The target is a bacterial ASCH domain-containing protein, and the sequence used here may be just one domain of it. The binding site joins its N-terminal segment to several loops and neighbouring strands, and is rich in arginine.

Target sequence: MMFARQLRARVRSGEITSSIRIWRSPRVRVGGRYPLLDGCIEVTRLEEIDLSDVTEAIAREGGFETLDALMETARHGRGERVFRVDFVFAPAAPDDAISDSDG

The starting design is a helical minibinder of 82 residues: SYEELAAELLSLFANGKENAVEDIFFDYAEEKKSRELFRVLRQFERAIFRAYRAGASEAEVYNLAREYIDRFIYYLYLVESQ

Every structure here is computed, and every binding outcome is inferred from those structures, with nothing measured.

At the start, the binder's second helix presents acidic side chains to target R27 and R78, while its third helix lies against target M2 and the stretch from P35 to D38. Each new design is made from and compared with the working design, the best so far.

## Design 1: R46E

Is binding to the target worse or better with R46E?

Prediction: Neither; it is about unchanged. In the binder's third helix, R46 only grazes target S101, and the glutamate rests against target I98 instead. Reversing the charge seems to matter little when neither side chain has a charged partner. The starting design remains the working design.

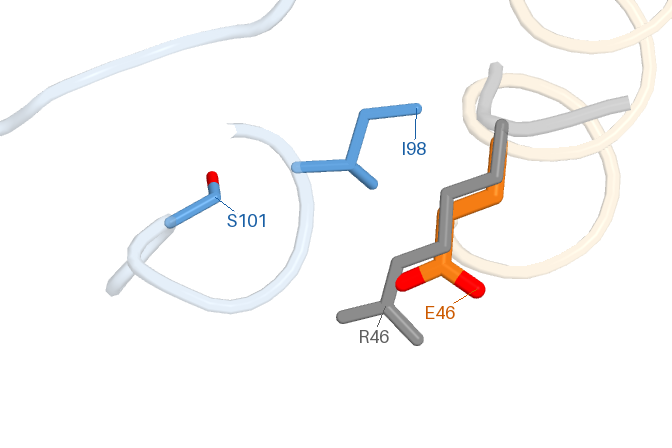
R46E near target I98 and S101, with the old side chain in gray, the new one in orange and target residues in blue. These views use one predicted model apiece and draw its polar contacts as dashes; the text goes by what most predictions agree on, which may be fewer bonds.

## Design 2: N19G/E58R

How would N19G/E58R change the binder's engagement with the target?

Prediction: It weakens engagement. Second-helix N19 packs against target F3, whereas glycine only brushes target M2 and F3. In the fourth helix, the new arginine brings positive charge close to target R5. Lost packing and repulsion are both plausible causes, and neither change is kept.

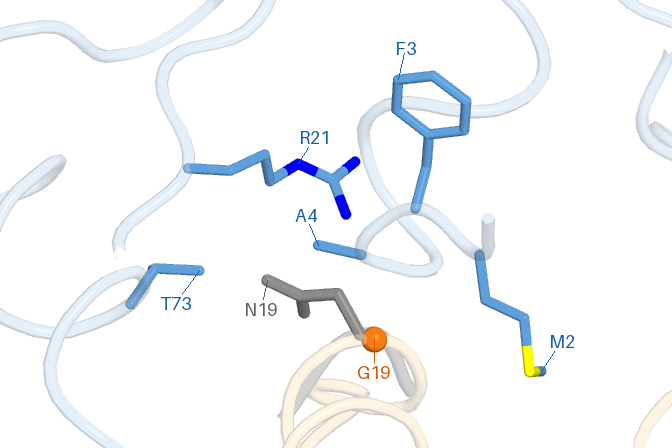
N19G with target M2, F3, A4, R21 and T73.

## Design 3: E30L/E31L

Suppose E30L/E31L were present. Would this become a poorer binder of the target?

Prediction: Yes, a poorer one. These second-helix glutamates form salt bridges, E30 with target R27 and E31 with target R78, and E30 also hydrogen-bonds to target S25. Leucine can make neither kind of bond. Some contact with target R24 apparently fails to compensate, so the glutamates stay.

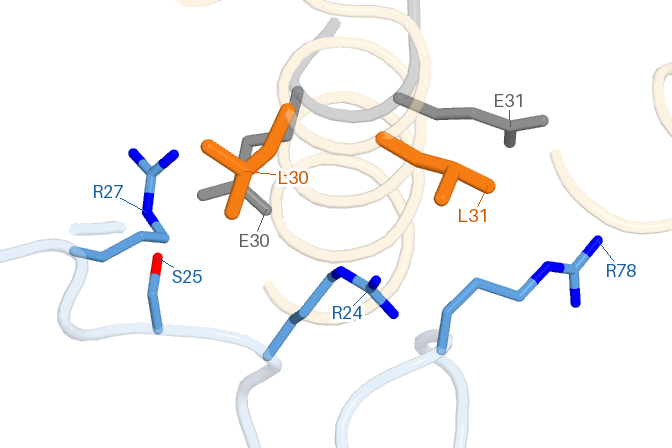
E30L/E31L with target R24, S25, R27 and R78.

## Design 4: R50Q

Is binding worse or better with R50Q?

Prediction: Neither. This third-helix position has no lasting contact with the target as arginine or as glutamine, which probably explains its tolerance. The change is not adopted.

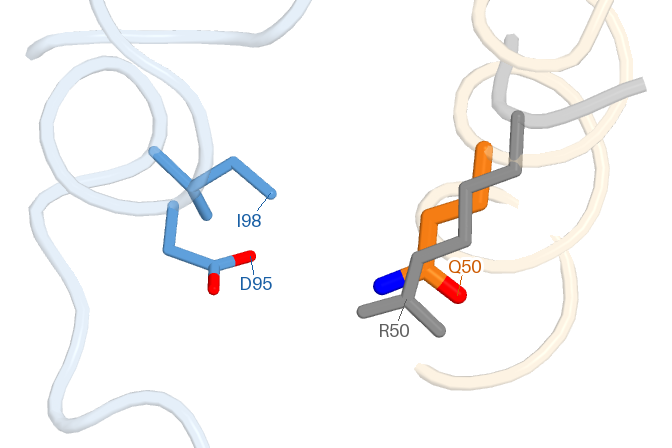
R50Q with target D95 and I98.

## Design 5: G16T

How would G16T change engagement with the target?

Prediction: It weakens engagement. G16, in the loop between the binder's first two helices, makes a backbone-to-backbone hydrogen bond with target R5. Threonine keeps it, packs against that arginine and adds a hydrogen bond to target Q6, so the contacts do not explain the loss. The loop may need a backbone shape that glycine adopts more easily. G16 stays.

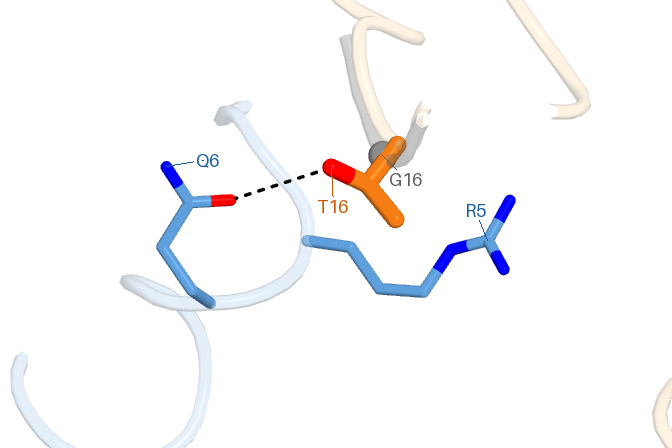
G16T with target R5 and Q6.

## Design 6: R42A

Suppose R42A were present. Would the binder become poorer?

Prediction: No, about as good as before. Neither residue holds a steady target contact from this third-helix position. Elsewhere, gains such as binder L12 meeting target H76 may offset losses such as the salt bridge from binder E30 to target R27. The working design keeps R42.

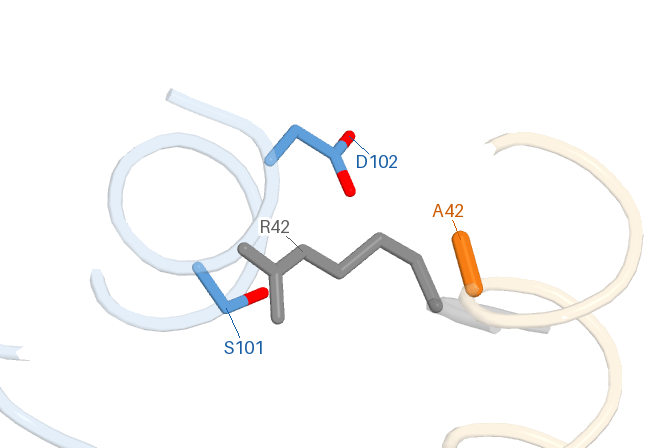
R42A with target S101 and D102.

## Design 7: A7Q/E18A

Is binding to the target worse or better with A7Q/E18A?

Prediction: Better. First-helix position 7 has no stable target contact either way. At the start of the second helix, A18 still packs against target M2 but gives up the glutamate's salt bridges to target R5 and R8.

Meanwhile, the backbone of binder A14 bonds to target R5, and binder F26 and R42 gain packing against S101 and D100, respectively, in the target's acidic tail. The smaller residue may let the interface settle differently, though neither change is tested alone. Both enter the working design.

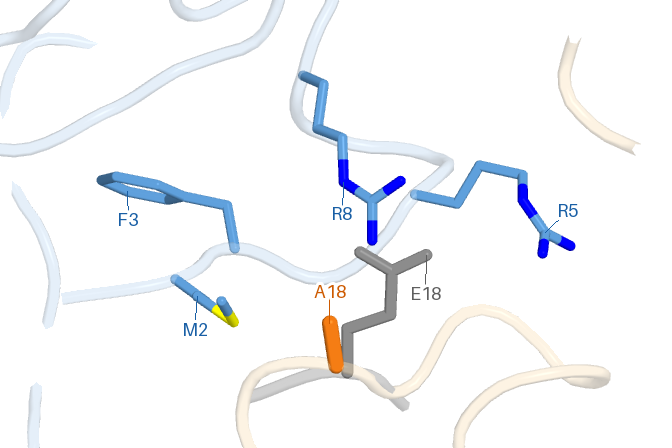
E18A with target M2, F3, R5 and R8.

## Design 8: F26Q/R46E

How would F26Q/R46E affect engagement?

Prediction: It weakens engagement. Second-helix F26 lies against target R27, S101 and D102, and glutamine retains only the first contact. Binder R46 now pairs with target D100 and bonds to the backbone of target I98, and glutamate loses both. R46E was neutral before these tail contacts existed, so that result cannot clear it here. Both changes are dropped.

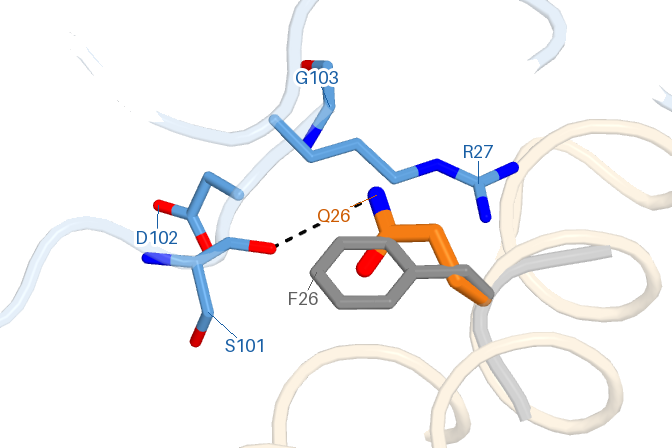
F26Q with target R27, S101, D102 and G103.

## Design 9: D23R

Suppose D23R were present. Would the design bind more poorly?

Prediction: Yes, far more poorly. D23, in the second helix, hydrogen-bonds to target W23 and forms a salt bridge with target R27. Arginine instead reaches the backbone of target I22, A74 and H76. These new bonds apparently cannot replace a short, acidic side chain beside a target arginine. D23 stays.

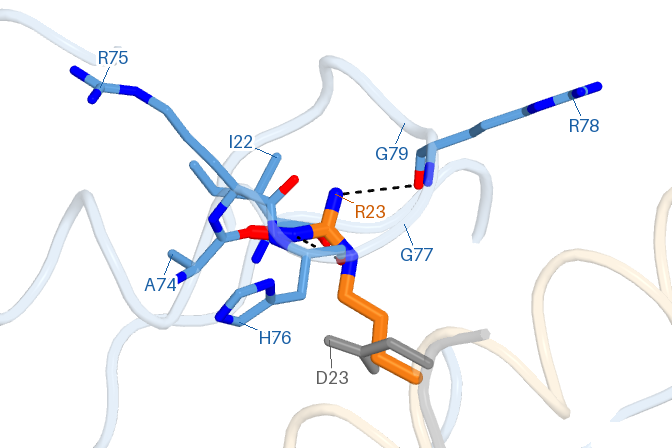
D23R with target I22, A74, H76 and G77.

## Design 10: N19T/F38V

Is binding worse or better with N19T/F38V?

Prediction: Worse. Threonine preserves the packing against target F3, and third-helix position 38 has no persistent contact before or after. The losses appear elsewhere: binder F13 releases target R5, and binder R53 releases target A93 and D95. The local contacts do not reveal which change is responsible, and neither is kept.

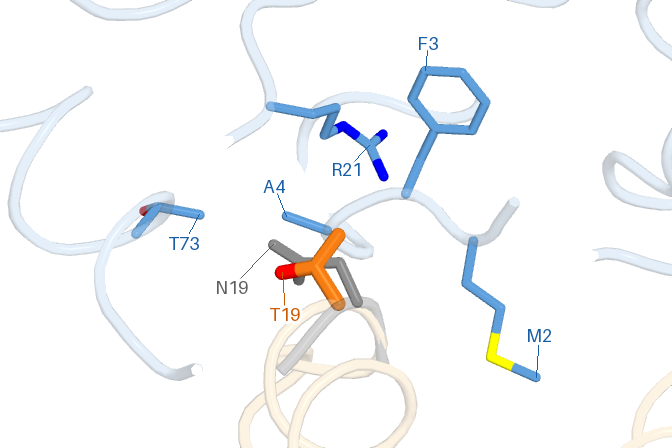
N19T with target M2, F3, A4, R21 and T73.

## Design 11: N19A/E22I

How would N19A/E22I change the binder's engagement?

Prediction: It weakens engagement. Alanine still meets target F3. Second-helix E22, however, packs against target M1 and M2 and hydrogen-bonds to their backbone, while isoleucine keeps only the packing with target M2. Losing this polar hold on the N-terminus is a likely cost, although N19A may contribute. The pair is set aside.

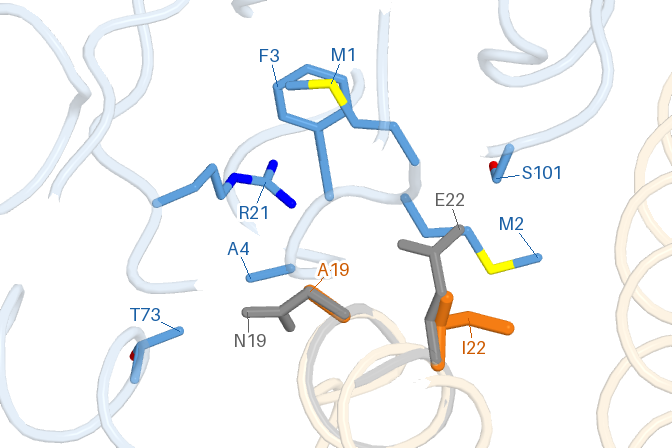
N19A/E22I with target M1, M2, F3 and T73.

## Design 12: N15E/G16M

Suppose N15E/G16M were present. Would this become a poorer binder?

Prediction: Yes, a much poorer one. In the working design, N15 ends the first helix and grazes target R5, while G16 bonds to that arginine's backbone. The variant cannot be placed reliably on the target, so its contacts are unknown. As with G16T, the loop may miss its glycine, but N15E could share the blame. Neither is retained.

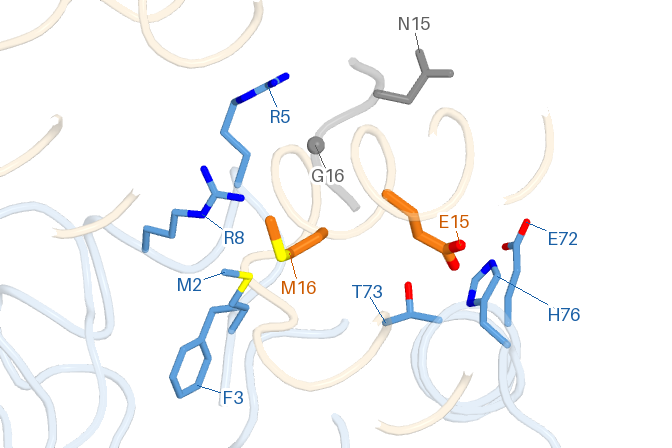
N15E/G16M overlaid on the working design's pose, with target M2, F3, R5, R8 and H76.

## Design 13: F26M/E30D

Is binding to the target worse or better with F26M/E30D?

Prediction: Neither; it stays about level. Methionine covers target R27, S101 and D102 as phenylalanine does, suggesting that nonpolar bulk can serve without a ring. Binder position 30 trades its hydrogen bond to target S25 for a salt bridge to target R27, while binder D23 loses its own bridge to that arginine. The working design stands.

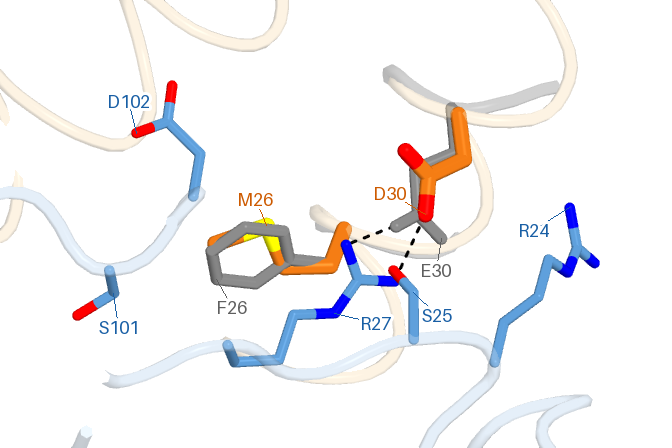
F26M/E30D with target S25, R27, S101 and D102.

## Design 14: N15H

How would N15H change engagement with the target?

Prediction: It leaves engagement essentially unchanged. Histidine, like asparagine, only skims target R5 from the end of the first helix, so the side chain probably contributes little. N15 stays.

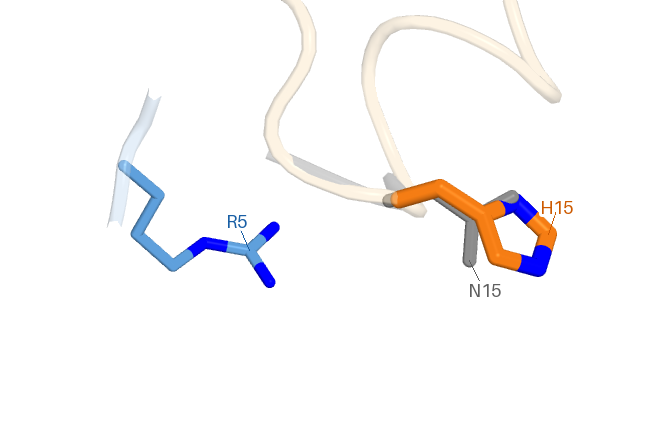
N15H with target R5.

## Design 15: N15D/A18V

Suppose N15D/A18V were present. Would binding suffer?

Prediction: No, it is about as good as before. Aspartate remains at the fringe of target R5 despite their opposite charges, and valine sits against target M2 as alanine does. Binder position 18 seems to have room for a slightly larger nonpolar group. Neither change is carried forward.

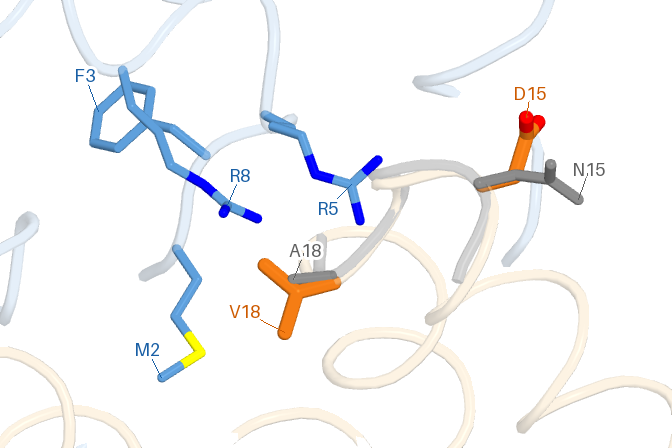
N15D/A18V with target M2, F3, R5 and R8.

## Design 16: E30S/F49L

Is binding worse or better with E30S/F49L?

Prediction: Far worse. Serine loses the hydrogen bond from binder E30 to target S25. Third-helix F49 rests on target P35, G39 and I98, whereas leucine meets target M2 and P35. Salt bridges from binder D27 to target R27 and binder R42 to target D100 also disappear. Disturbing two patches at once may explain the large drop, and both changes are discarded.

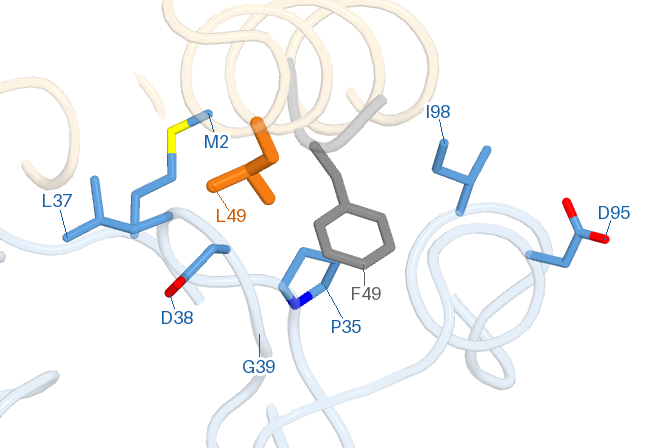
F49L with target M2, P35, G39 and I98.

## Design 17: F26E

How would F26E alter engagement?

Prediction: It weakens engagement. Glutamate adds a salt bridge to target R27 but loses the ring's contacts with target S101 and D102. Binder R42 and R46 also lose contacts with the target's tail. With the glutamine and methionine designs, this suggests that nonpolar bulk spanning the target's arginine and tail is worth more than another charge pair. F26 stays.

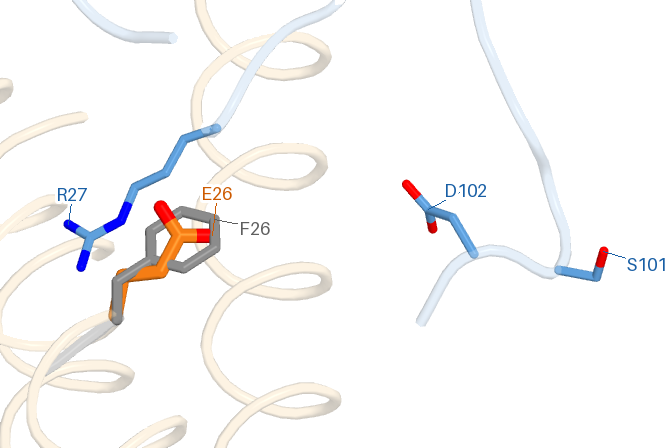
F26E with target R27, S101 and D102.

## Design 18: N19Y/F49R

Suppose N19Y/F49R were present. Would the binder become poorer?

Prediction: Yes, far poorer. Tyrosine extends beyond target F3 to M2, A4, T73 and H76. Arginine keeps the packing with target P35 and I98, bonds to the target backbone at G39 and A93, and pairs with target D95. These added contacts do not explain the drop. The bulky residues may displace their neighbours, since binder D27, R46 and R50 all lose contacts. Neither change is kept.

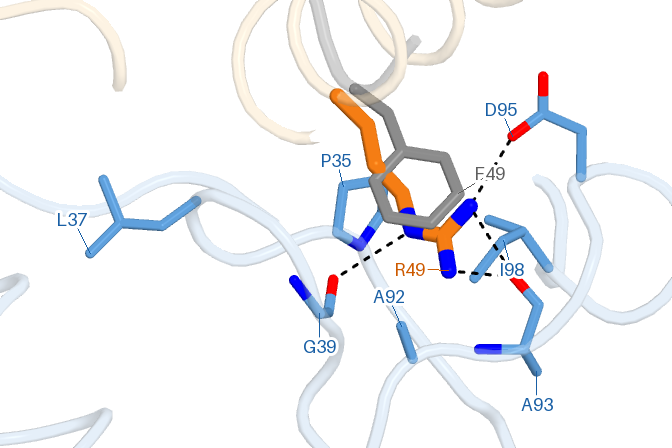
F49R with target P35, G39, A93, D95 and I98.

## Design 19: F49N

Is binding to the target worse or better with F49N?

Prediction: Better. Asparagine gives up the ring's contacts with target G39 and I98, but packs against target P35 and L36 and hydrogen-bonds to the backbone of target L37. Binder N19 also gains a bond to the backbone of target T73. A short amide may suit this stretch of exposed backbone, since leucine's side chain cannot hydrogen-bond and arginine's reaches elsewhere, though both were tried alongside other changes. F49N joins the working design.

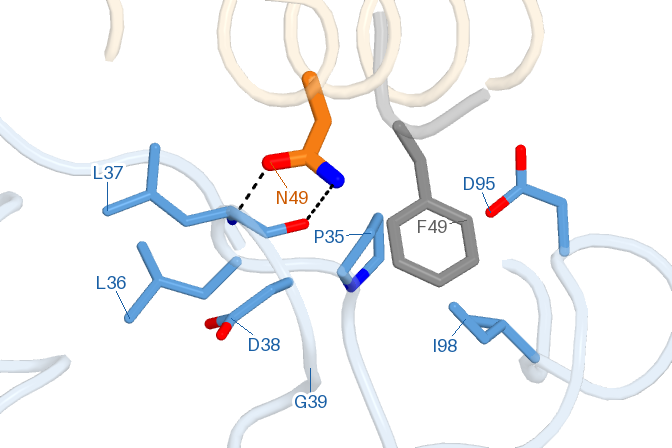
F49N with target P35, L36, L37, G39 and I98.

## What the target wants from a binder

The best design overall carries A7Q/E18A/F49N and is predicted to bind far better than the start, with a confidently modelled interface.

Final sequence: SYEELAQELLSLFANGKANAVEDIFFDYAEEKKSRELFRVLRQFERAINRAYRAGASEAEVYNLAREYIDRFIYYLYLVESQ

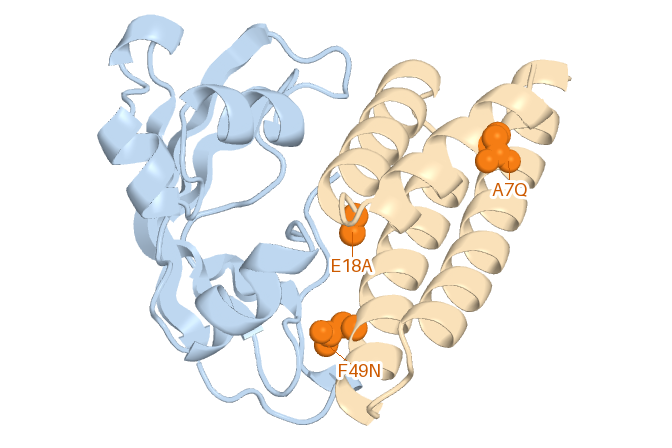
The final complex, with the target in pale blue, the binder in pale orange and side chains that differ from the start as orange spheres.

The predictions favor an acidic face on the binder's second helix. D23, D27, E30 and E31 meet the patch formed by target W23, S25, R27 and R78, while binder E22 holds the target's N-terminal backbone. Within that face, binder position 26 does best with a large nonpolar side chain that spans target R27 and the tail.

Around it, they favor compact binder residues: glycine at 16, a small nonpolar side chain at 18 against target M2, and asparagine at 49 to bond with the target's backbone. Binder N19 is prudent to keep, although its replacements were only tested in pairs. Binder R42, R46 and R53 offer positive charge to the target's acidic tail, while binder positions 15 and 50 appear to tolerate some variation.

The predictions argue against a positive charge at binder position 23, leucines at both 30 and 31, a polar residue at 26 or a larger one at 16. Extra contacts alone are a poor guide, because several designs gain them and still lose predicted binding.